# Mutating a nanobody against a Bowmanella DUF3718 protein

The starting design was a 122-residue nanobody (VHH) modelled against a DUF3718 domain-containing protein from Bowmanella. None of these binders was made or assayed; all structures and effects on binding are computed.

Target sequence: MLALKKLTCALVLCSPLYVSAKPLYVPTDDSIGTRLCVSAAMDIPIRFHRLQQHSGLTLSYIAKELRCNGESIGDFAYEAGNTYVAKRLNRHNPKATYTEIKDIAKQKDADKEKIIHVSGS

Starting design: EVQLVESGGGLVQPGGSLTLSCAASGFTFSDYFMAWYRQAPGKKRELVAGILSSGTSIYADSVKGRFTISRDNAKNSVYLQMNSLRAEDTAVYYCAAMYSSSRDAEGLFPYWGQGTLVTVSS

Folding the sequences together gives this model.
Amino acid sequence: MLALKKLTCALVLCSPLYVSAKPLYVPTDDSIGTRLCVSAAMDIPIRFHRLQQHSGLTLSYIAKELRCNGESIGDFAYEAGNTYVAKRLNRHNPKATYTEIKDIAKQKDADKEKIIHVSGS
Amino acid sequence: EVQLVESGGGLVQPGGSLTLSCAASGFTFSDYFMAWYRQAPGKKRELVAGILSSGTSIYADSVKGRFTISRDNAKNSVYLQMNSLRAEDTAVYYCAAMYSSSRDAEGLFPYWGQGTLVTVSS
């Protein structure tokens, strides 16, 4: 019979090939605050900058005052993985929480199918 | 040519029910997240409900428990069952389609229907 072995699995390698998908960000309305929040989560920096300029709002005002699902827009962008936009925003927000790349302990809630609806105010 | 054609709107009394339909053509329907948005006079267009091709759905807080979104991928159609209607549900309702893997916020909903009016009034 075979081996039932107790074989020690030295290295584990039962890791399946695993590709995580990014969440789908769905705007809850068509206001400029919501559009800025969705752009901060998913756009490359030049598209975010273009929208910010078109909005007539300064980057400093947006970074300090705009809330995306209740969080500052820089922290929201960081949690979405849009690190370059997040860093630029957080340089203008002294209350930013995510200023270092090592703060990942909070991301343990993985493995949820994700549609995230986004409200900016 | 992409088309989204809404139907089913009309006048209903408070507490009544109505079913909206959206027939889609011109794209691979199962690749798209489908949504209903609505716009009342003088207000921003707002999300009502959305549904992935898997059937996973989301709802605005104001309609949870009263509205149900569904889709039939074989008929390229999405539906909104609206129950317990209230005066504040009066709006033009728009069907919208978003490619499920969109990575460009400006291109999020490239396709919109023309809208169907729902009026909830005594």
């Amino acid at each position: 019979m075979l081996a039932l072995k107790k074989l020690t699995c030295a290295l584990v390698l039962c890791s399946p090939l695993y590709v995580s998908a990014k969440p789908l960000y769905v705007p809850t309305d068509d206001s400029i605050g919501t559009r800025l929040c969705v752009s901060a989560a998913m756009d490359i920096p030049i598209r975010f900058h273009r929208l910010q300029q078109h909005s007539g709002l300064t980057l400093s005002y947006i970074a300090k005052e705009l809330r995306c699902n209740g969080e500052s827009i820089g922290d929201f962008a960081y949690e979405a993985g849009n690190t370059y936009v997040a860093k630029r925003l957080n340089r203008h927000n002294p209350k930013a929480t995510y200023t270092e790349i090592k703060d990942i302990a909070k991301q343990k809630d993985a493995d949820k199918e994700k549609i995230i609806h986004v409200s900016g105010s | 040519e992409v088309q989204l054609v809404e139907s089913g709107g009309g006048l209903v009394q408070p507490g009544g029910s109505l079913t909206l339909s959206c027939a889609a053509s011109g794209f691979t329907f199962s690749d798209y997240f489908m949504a209903w948005y609505r716009q009342a006079p003088g207000k921003k267009r707002e999300l009502v409900a959305g549904i992935l091709s898997s059937g996973t759905s989301i709802y605005a807080d104001s309609v949870k428990g009263r509205f149900t979104i569904s889709r039939d991928n074989a008929k390229n159609s999405v539906y909104l069952q609206m129950n317990s209607l209230r005066a504040e549900d009066t709006a033009v309702y728009y069907c919208a389609a978003m490619y499920s893997s969109s990575r460009d916020a400006e291109g999020l909903f490239p396709y919109w229907g023309q809208g169907t009016l729902v009026t909830v009034s005594s």

Numbering is sequential along each chain, with no antibody scheme. Binder F33 (CDR1), L52 and I58 (CDR2) covered a largely hydrophobic strand surface around target L24, V26, I115 and H117. Binder framework residues Y37, R45 and L47 hydrogen-bonded to the backbone of target P27, D30 and T28, respectively. CDR3 reached the helices and loop around target V38, D43 and R47.

Each step mutated the parent sequence, meaning the best design up to that point.

## Step 1: T56->N + A105->V

Predicted affinity was essentially unchanged, and neither mutation was kept. In CDR3, V105 retained alanine's contacts with target V38 and S39 and its backbone hydrogen bond to target D43, against which it now also rested. Binder position 56, in CDR2, stayed at the fringe near target I115.

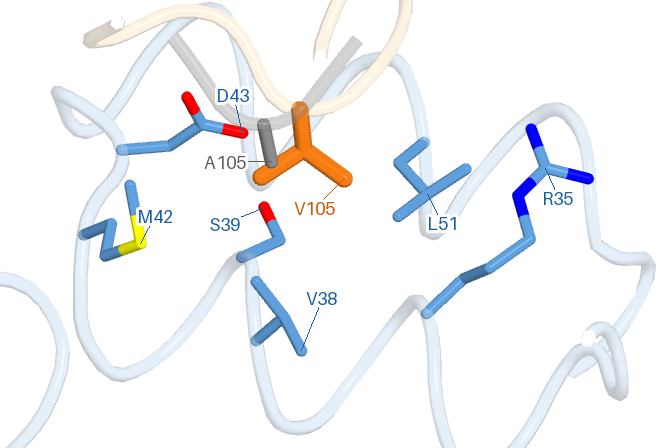
A105->V beside target V38, S39 and D43, with the old side chain gray, the new one orange and target residues blue. The close-ups each come from a single predicted structure, whose polar contacts are dashed; the text counts only contacts that most of the models share.

## Step 2: F33->Y

This mutation was disfavored by the calculation and dropped. Tyrosine lay against target L24, V26 and I115, as phenylalanine had, while binder R45 lost a backbone hydrogen bond to target D30. The added hydroxyl may have been poorly suited to this nonpolar patch, since burying a polar group without a partner is costly.

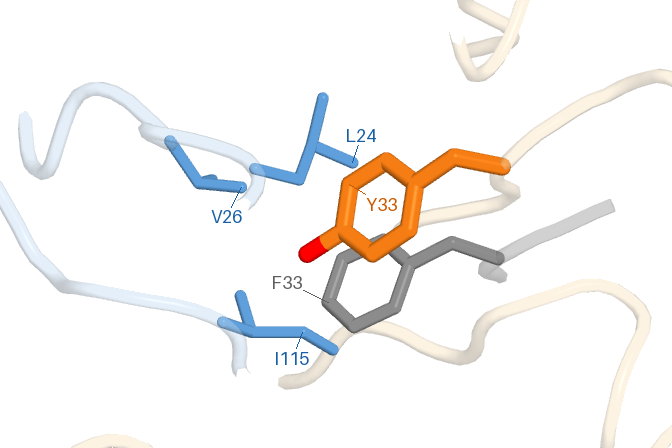
F33->Y with target L24, V26 and I115.

## Step 3: S54->T + R103->F

The pair underperformed in silico and was set aside. In CDR3, F103 removed a positive charge near target K22, met target V38 and made a backbone hydrogen bond to target R47. In CDR2, T54 lost serine's faint contact with target E113. The contacts look mostly helpful, so they do not explain the result, and neither mutation can be blamed alone.

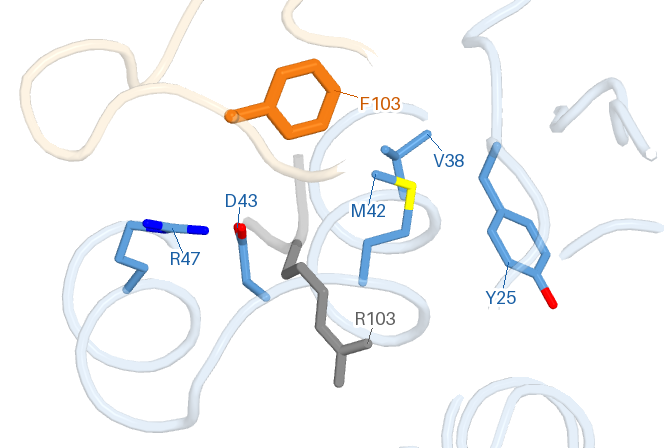
R103->F, with the old binder laid onto the new pose, near target V38, M42 and R47.

## Step 4: I58->S

Predicted affinity rose, and this design became the parent sequence. Isoleucine had touched target V26, I115 and H117. Serine gave up the V26 contact, kept the others and formed a hydrogen bond to target H117. A small hydroxyl side chain plausibly suited the edge of the hydrophobic patch, where the histidine ring offered a polar partner.

Elsewhere, binder L47 reached target H117, the backbone of binder R103 bonded to target R47, and binder E106 formed a salt bridge with target R35. Some framework contact with target D30 and S31 was lost.

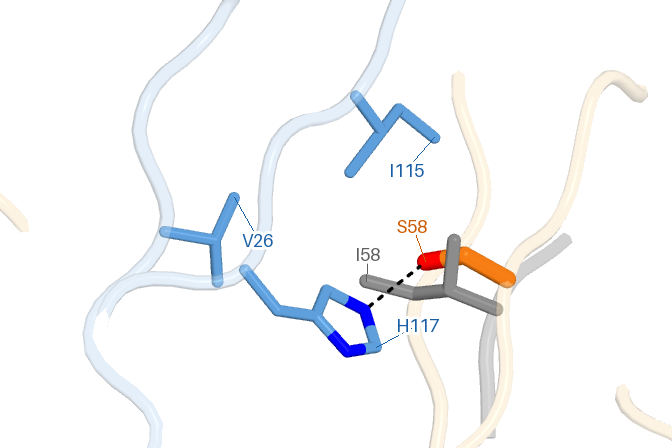
I58->S with target V26, I115 and H117.

## Step 5: S102->R

The calculation was indifferent to this CDR3 mutation, so the parent sequence stood. Serine had only grazed target M42, and arginine found no steady partner. The salt bridge from binder E106 to target R35 disappeared, as did the contact of binder L108 with target M42, without an evident net cost.

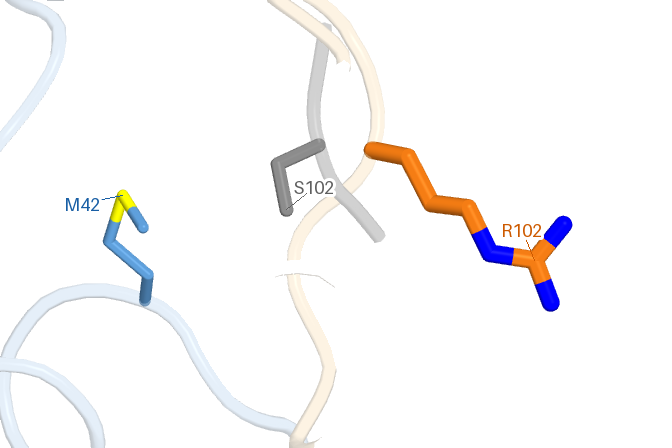
S102->R near target M42.

## Step 6: F33->L + S57->T

Together these were predicted to impair binding and were not retained. Where phenylalanine had spanned target L24, V26 and I115, leucine reached only L24. Binder position 57 brushed target I115 both before and after, and binder E106 lost its salt bridge to target R35. Reduced coverage of the hydrophobic patch seems the likelier cause, though this step did not separate the mutations.

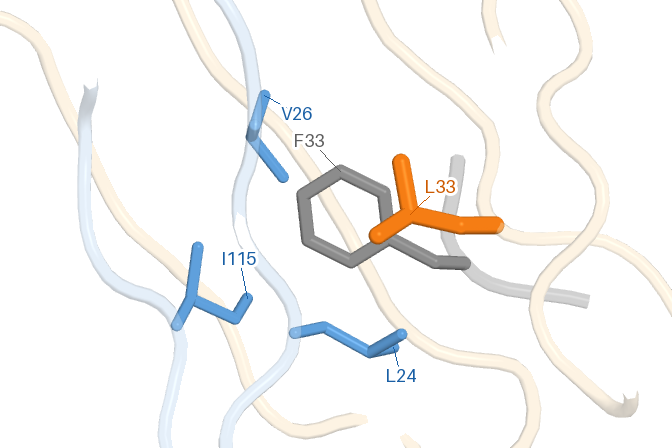
F33->L with target L24, V26 and I115.

## Step 7: F33->V

Predicted affinity fell sharply, and F33 stayed. Valine kept the contact with target L24 but lost target V26 and I115. CDR3 also loosened: binder R103 lost its bond to target R47, and binder L108 left target P27. A short, beta-branched side chain probably could not bridge the target's strands as the ring had.

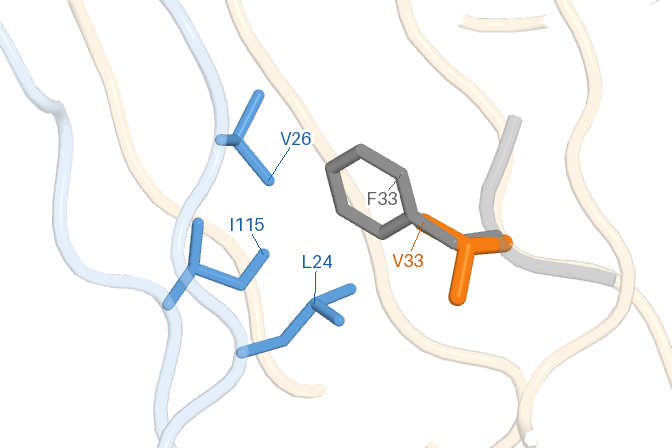
F33->V with target L24, V26 and I115.

## Step 8: T56->M + S58->Q

The calculation strongly disfavored this pair, leaving the parent sequence in place. Binder Q58 still touched target I115 and hydrogen-bonded to target H117, but no longer lay against the histidine. Binder M56 had no stable contact. CDR3 lost contacts with target V38 and R47, although the binder gained some with target D30 and D43.

A hydrogen bond to target H117 was thus not enough. Glutamine may have been too long for the site, but a contribution from methionine cannot be excluded.

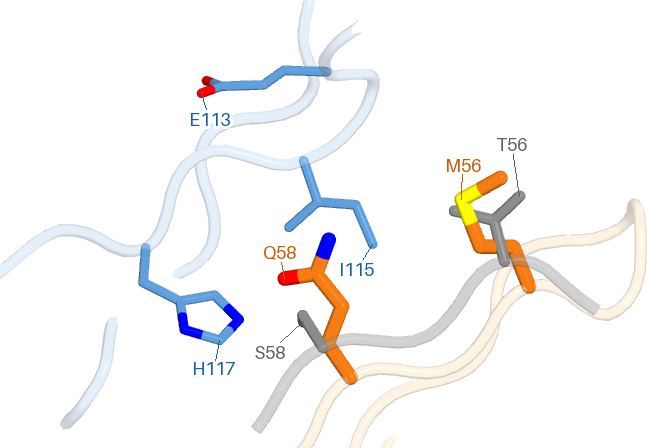
T56->M + S58->Q with target E113, I115 and H117.

## Step 9: T56->A

Alanine was predicted to be tolerated, with no gain to carry forward. Threonine had skimmed target E113 and I115, and alanine skimmed only the latter. Removing the hydroxyl and a methyl group mattered little, as might be expected at the rim of an interface.

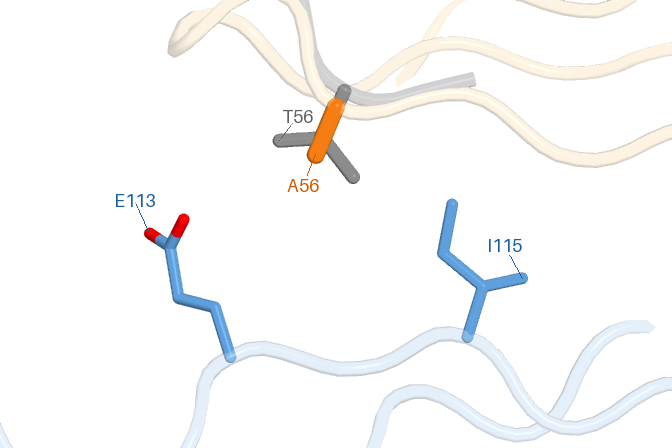
T56->A near target E113 and I115.

## Step 10: F33->I + M98->F

This combination was predicted to be severely damaging and was discarded. In the parent sequence, binder F33 covered target L24, V26 and I115, while M98 of CDR3 also leaned on target L24. The mutant could not be placed reliably on the target, so its contacts cannot be interpreted. Reshaping both side chains over the same patch may have spoiled the fit.

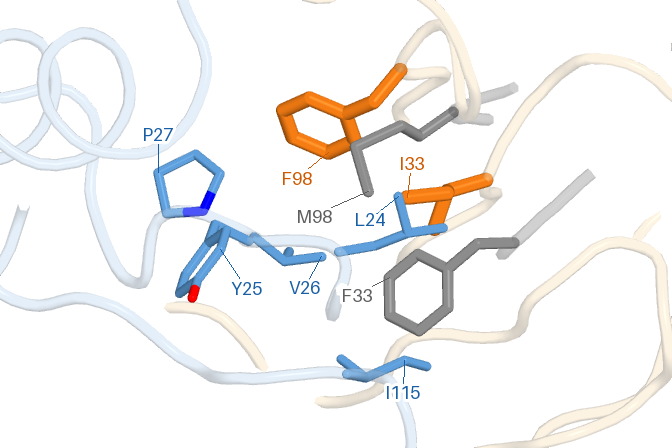
F33->I + M98->F with target L24, V26 and I115.

## Step 11: S58->V

Valine underperformed serine in silico and was not kept. It stayed against target I115 but lost both the packing and the hydrogen bond with target H117. The salt bridge from binder E106 to target R35 also went. Like the original isoleucine, valine is branched and nonpolar, which supports the inference that this site preferred a side chain both small and polar.

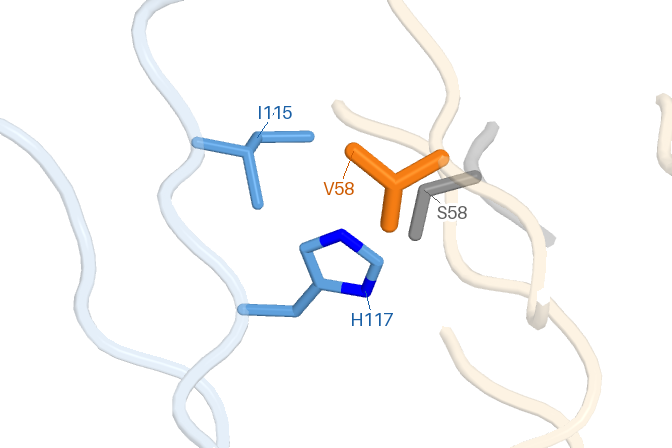
S58->V with target I115 and H117.

## Step 12: E106->G + L108->G

These CDR3 mutations were predicted to improve binding, and both entered the parent sequence alongside S58. Binder E106 had formed a salt bridge with target R35, and binder L108 had rested on target P27, V38 and M42. Afterwards, the backbone of binder G106 hydrogen-bonded to target R35 and D43, and that of binder G107 to target D43. Binder G108 only grazed target P27. Binder A105 lost its packing with target V38 and S39, and binder R103 its bond to target R47.

Side-chain contacts were thus traded for backbone hydrogen bonds. Glycine permits conformations that other residues resist, which may have let the loop settle closer. Removing a negative charge near target D43 may also have helped. Neither mutation was tried alone.

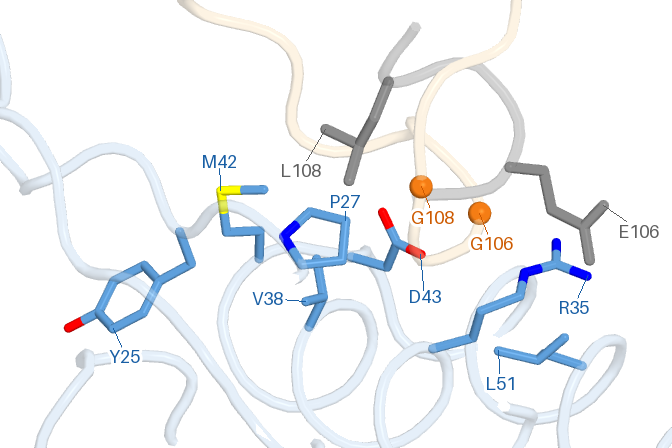
E106->G + L108->G with target P27, R35, V38, M42 and D43.

## Step 13: T56->V

Predicted affinity held steady, and threonine remained. Valine lightly touched target E113 and I115, where threonine had grazed only the latter. The side chains are similar in shape, so the result again suggested that the hydroxyl contributed little.

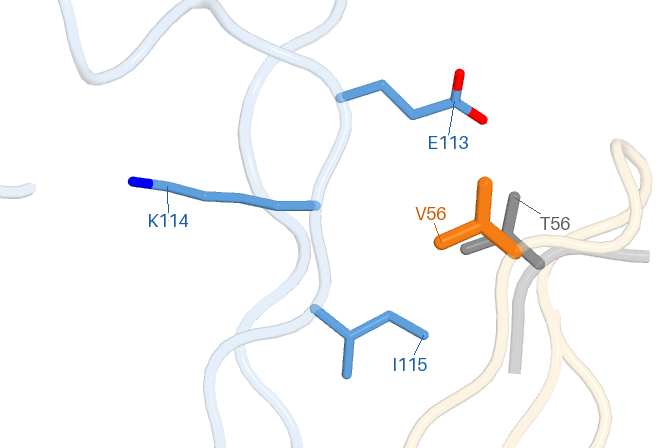
T56->V near target E113, K114 and I115.

## Step 14: T56->I + D104->G

The pair performed on a par with the parent sequence in silico and was not adopted. Binder I56 made fuller contact with target E113. Binder D104 had lain against target R47 and formed a salt bridge with it, whereas glycine made a backbone hydrogen bond to target D43. Either the gains offset the loss, or the salt bridge had been worth little.

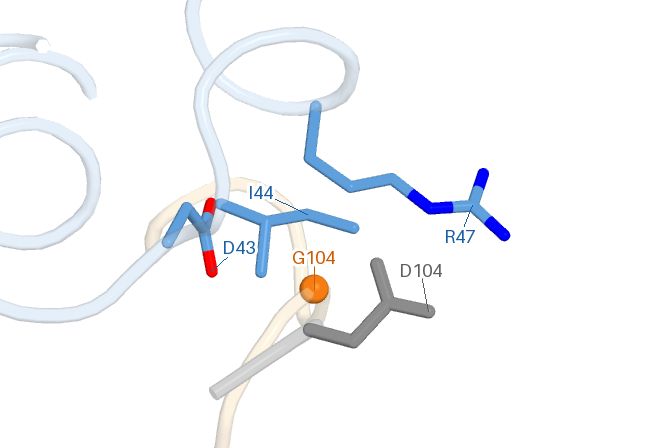
D104->G with target D43, I44 and R47.

## Step 15: F33->L

Here leucine was predicted to be tolerated, though it did not displace F33. It reached target L24, V26 and I115, just as phenylalanine did. Binder M98 gained contact with target M42, while binder R45 lost its backbone pairing with target D30 and binder L47 left target V26.

In step 6, leucine had reached only target L24, but that design also carried S57->T and the earlier CDR3. The comparison suggests that covering the patch mattered more than aromaticity, and that leucine's ability to do so depended on context.

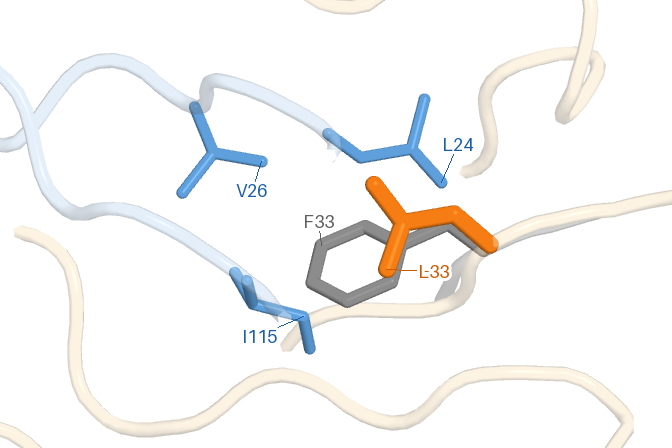
F33->L with target L24, V26 and I115.

## Step 16: S58->R + R103->K

Predicted affinity fell steeply, and both mutations were dropped. Binder R58 still contacted target I115 and H117, but hydrogen-bonded to the backbone of the former instead of to the histidine. Binder K103 behaved like arginine, pairing backbones with target I44 and sitting near the like charge of target K22. Bulk and charge at position 58 are therefore the more plausible cause, although that mutation was not isolated.

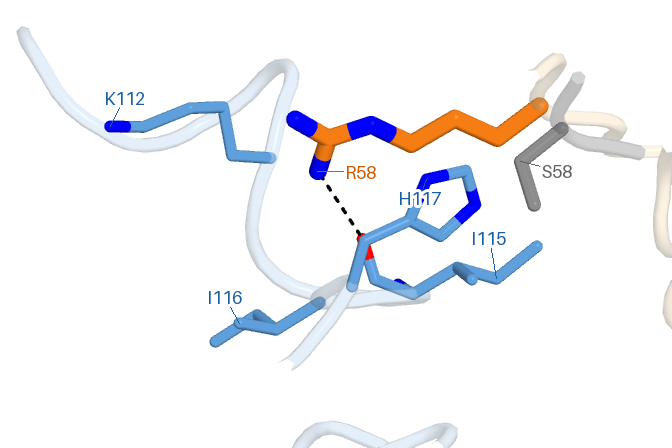
S58->R with target K112, I115 and H117.

## Step 17: S102->R

The calculation again showed no clear preference, and serine was retained. Serine had marginal contact with target M42, whereas arginine now lay along target K22 and hydrogen-bonded to the backbone of target A41 and A80. The cost of ordering a long, charged side chain beside a lysine may have cancelled the benefit of these contacts.

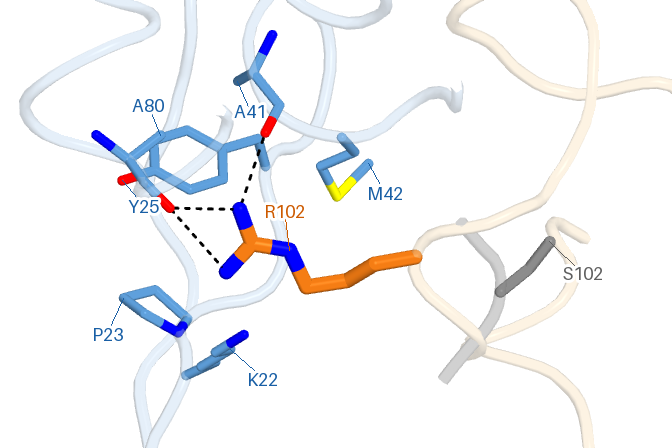
S102->R with target K22, A41, M42 and A80.

## Step 18: L52->G

Glycine was predicted to be damaging at this CDR2 position, so the parent sequence was unchanged. Leucine had sat against target I115, while glycine made only glancing contact with target E113 and I115. Binder D104 also lost its packing against target R47. Removing the side chain probably left part of the hydrophobic patch uncovered.

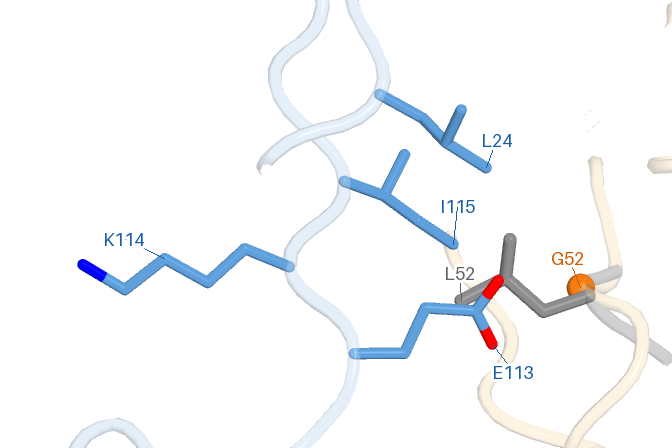
L52->G with target L24, E113 and I115.

## The resulting design: I58->S + E106->G + L108->G

The best design came from step 12. It far outperformed the starting design in silico, and its interface was predicted with confidence.

Final design: EVQLVESGGGLVQPGGSLTLSCAASGFTFSDYFMAWYRQAPGKKRELVAGILSSGTSSYADSVKGRFTISRDNAKNSVYLQMNSLRAEDTAVYYCAAMYSSSRDAGGGFPYWGQGTLVTVSS

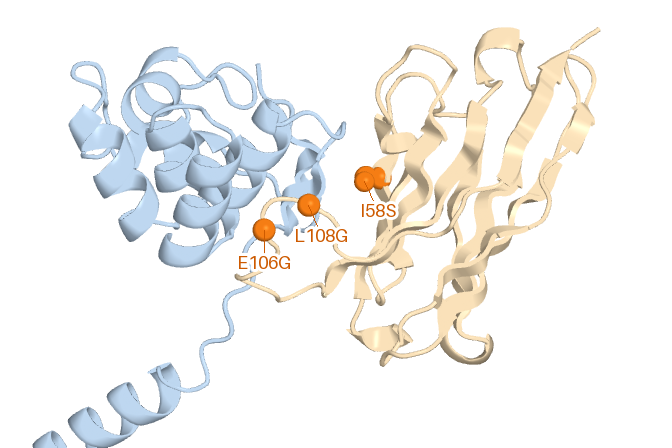
The whole final complex, with the target pale blue, the binder pale orange and the side chains that differ from the start as orange spheres.

## What this target wants from a binder

The predictions favored nonpolar cover over target L24, V26 and I115, supplied by binder F33 with help from L52 and M98. Phenylalanine was the dependable choice at position 33, and leucine matched it in only one context. At binder position 58, beside target H117, they favored a small, hydrogen-bonding serine. Binder Y37, R45 and L47 held the target backbone between P27 and D30, and binder F109 rested on target V26 and P27, but none of these was varied.

In CDR3, the calculation favored glycines at 106 and 108 together, with the loop's backbone bonding to target R35 and D43. Binder positions 56 and 102 accepted substitutions without a predicted gain.

The predictions argued against tyrosine or valine at binder position 33, glycine at 52 and branched nonpolar residues at 58. Long side chains at 58 and F33->I + M98->F also looked best avoided, although that evidence came only from paired mutations.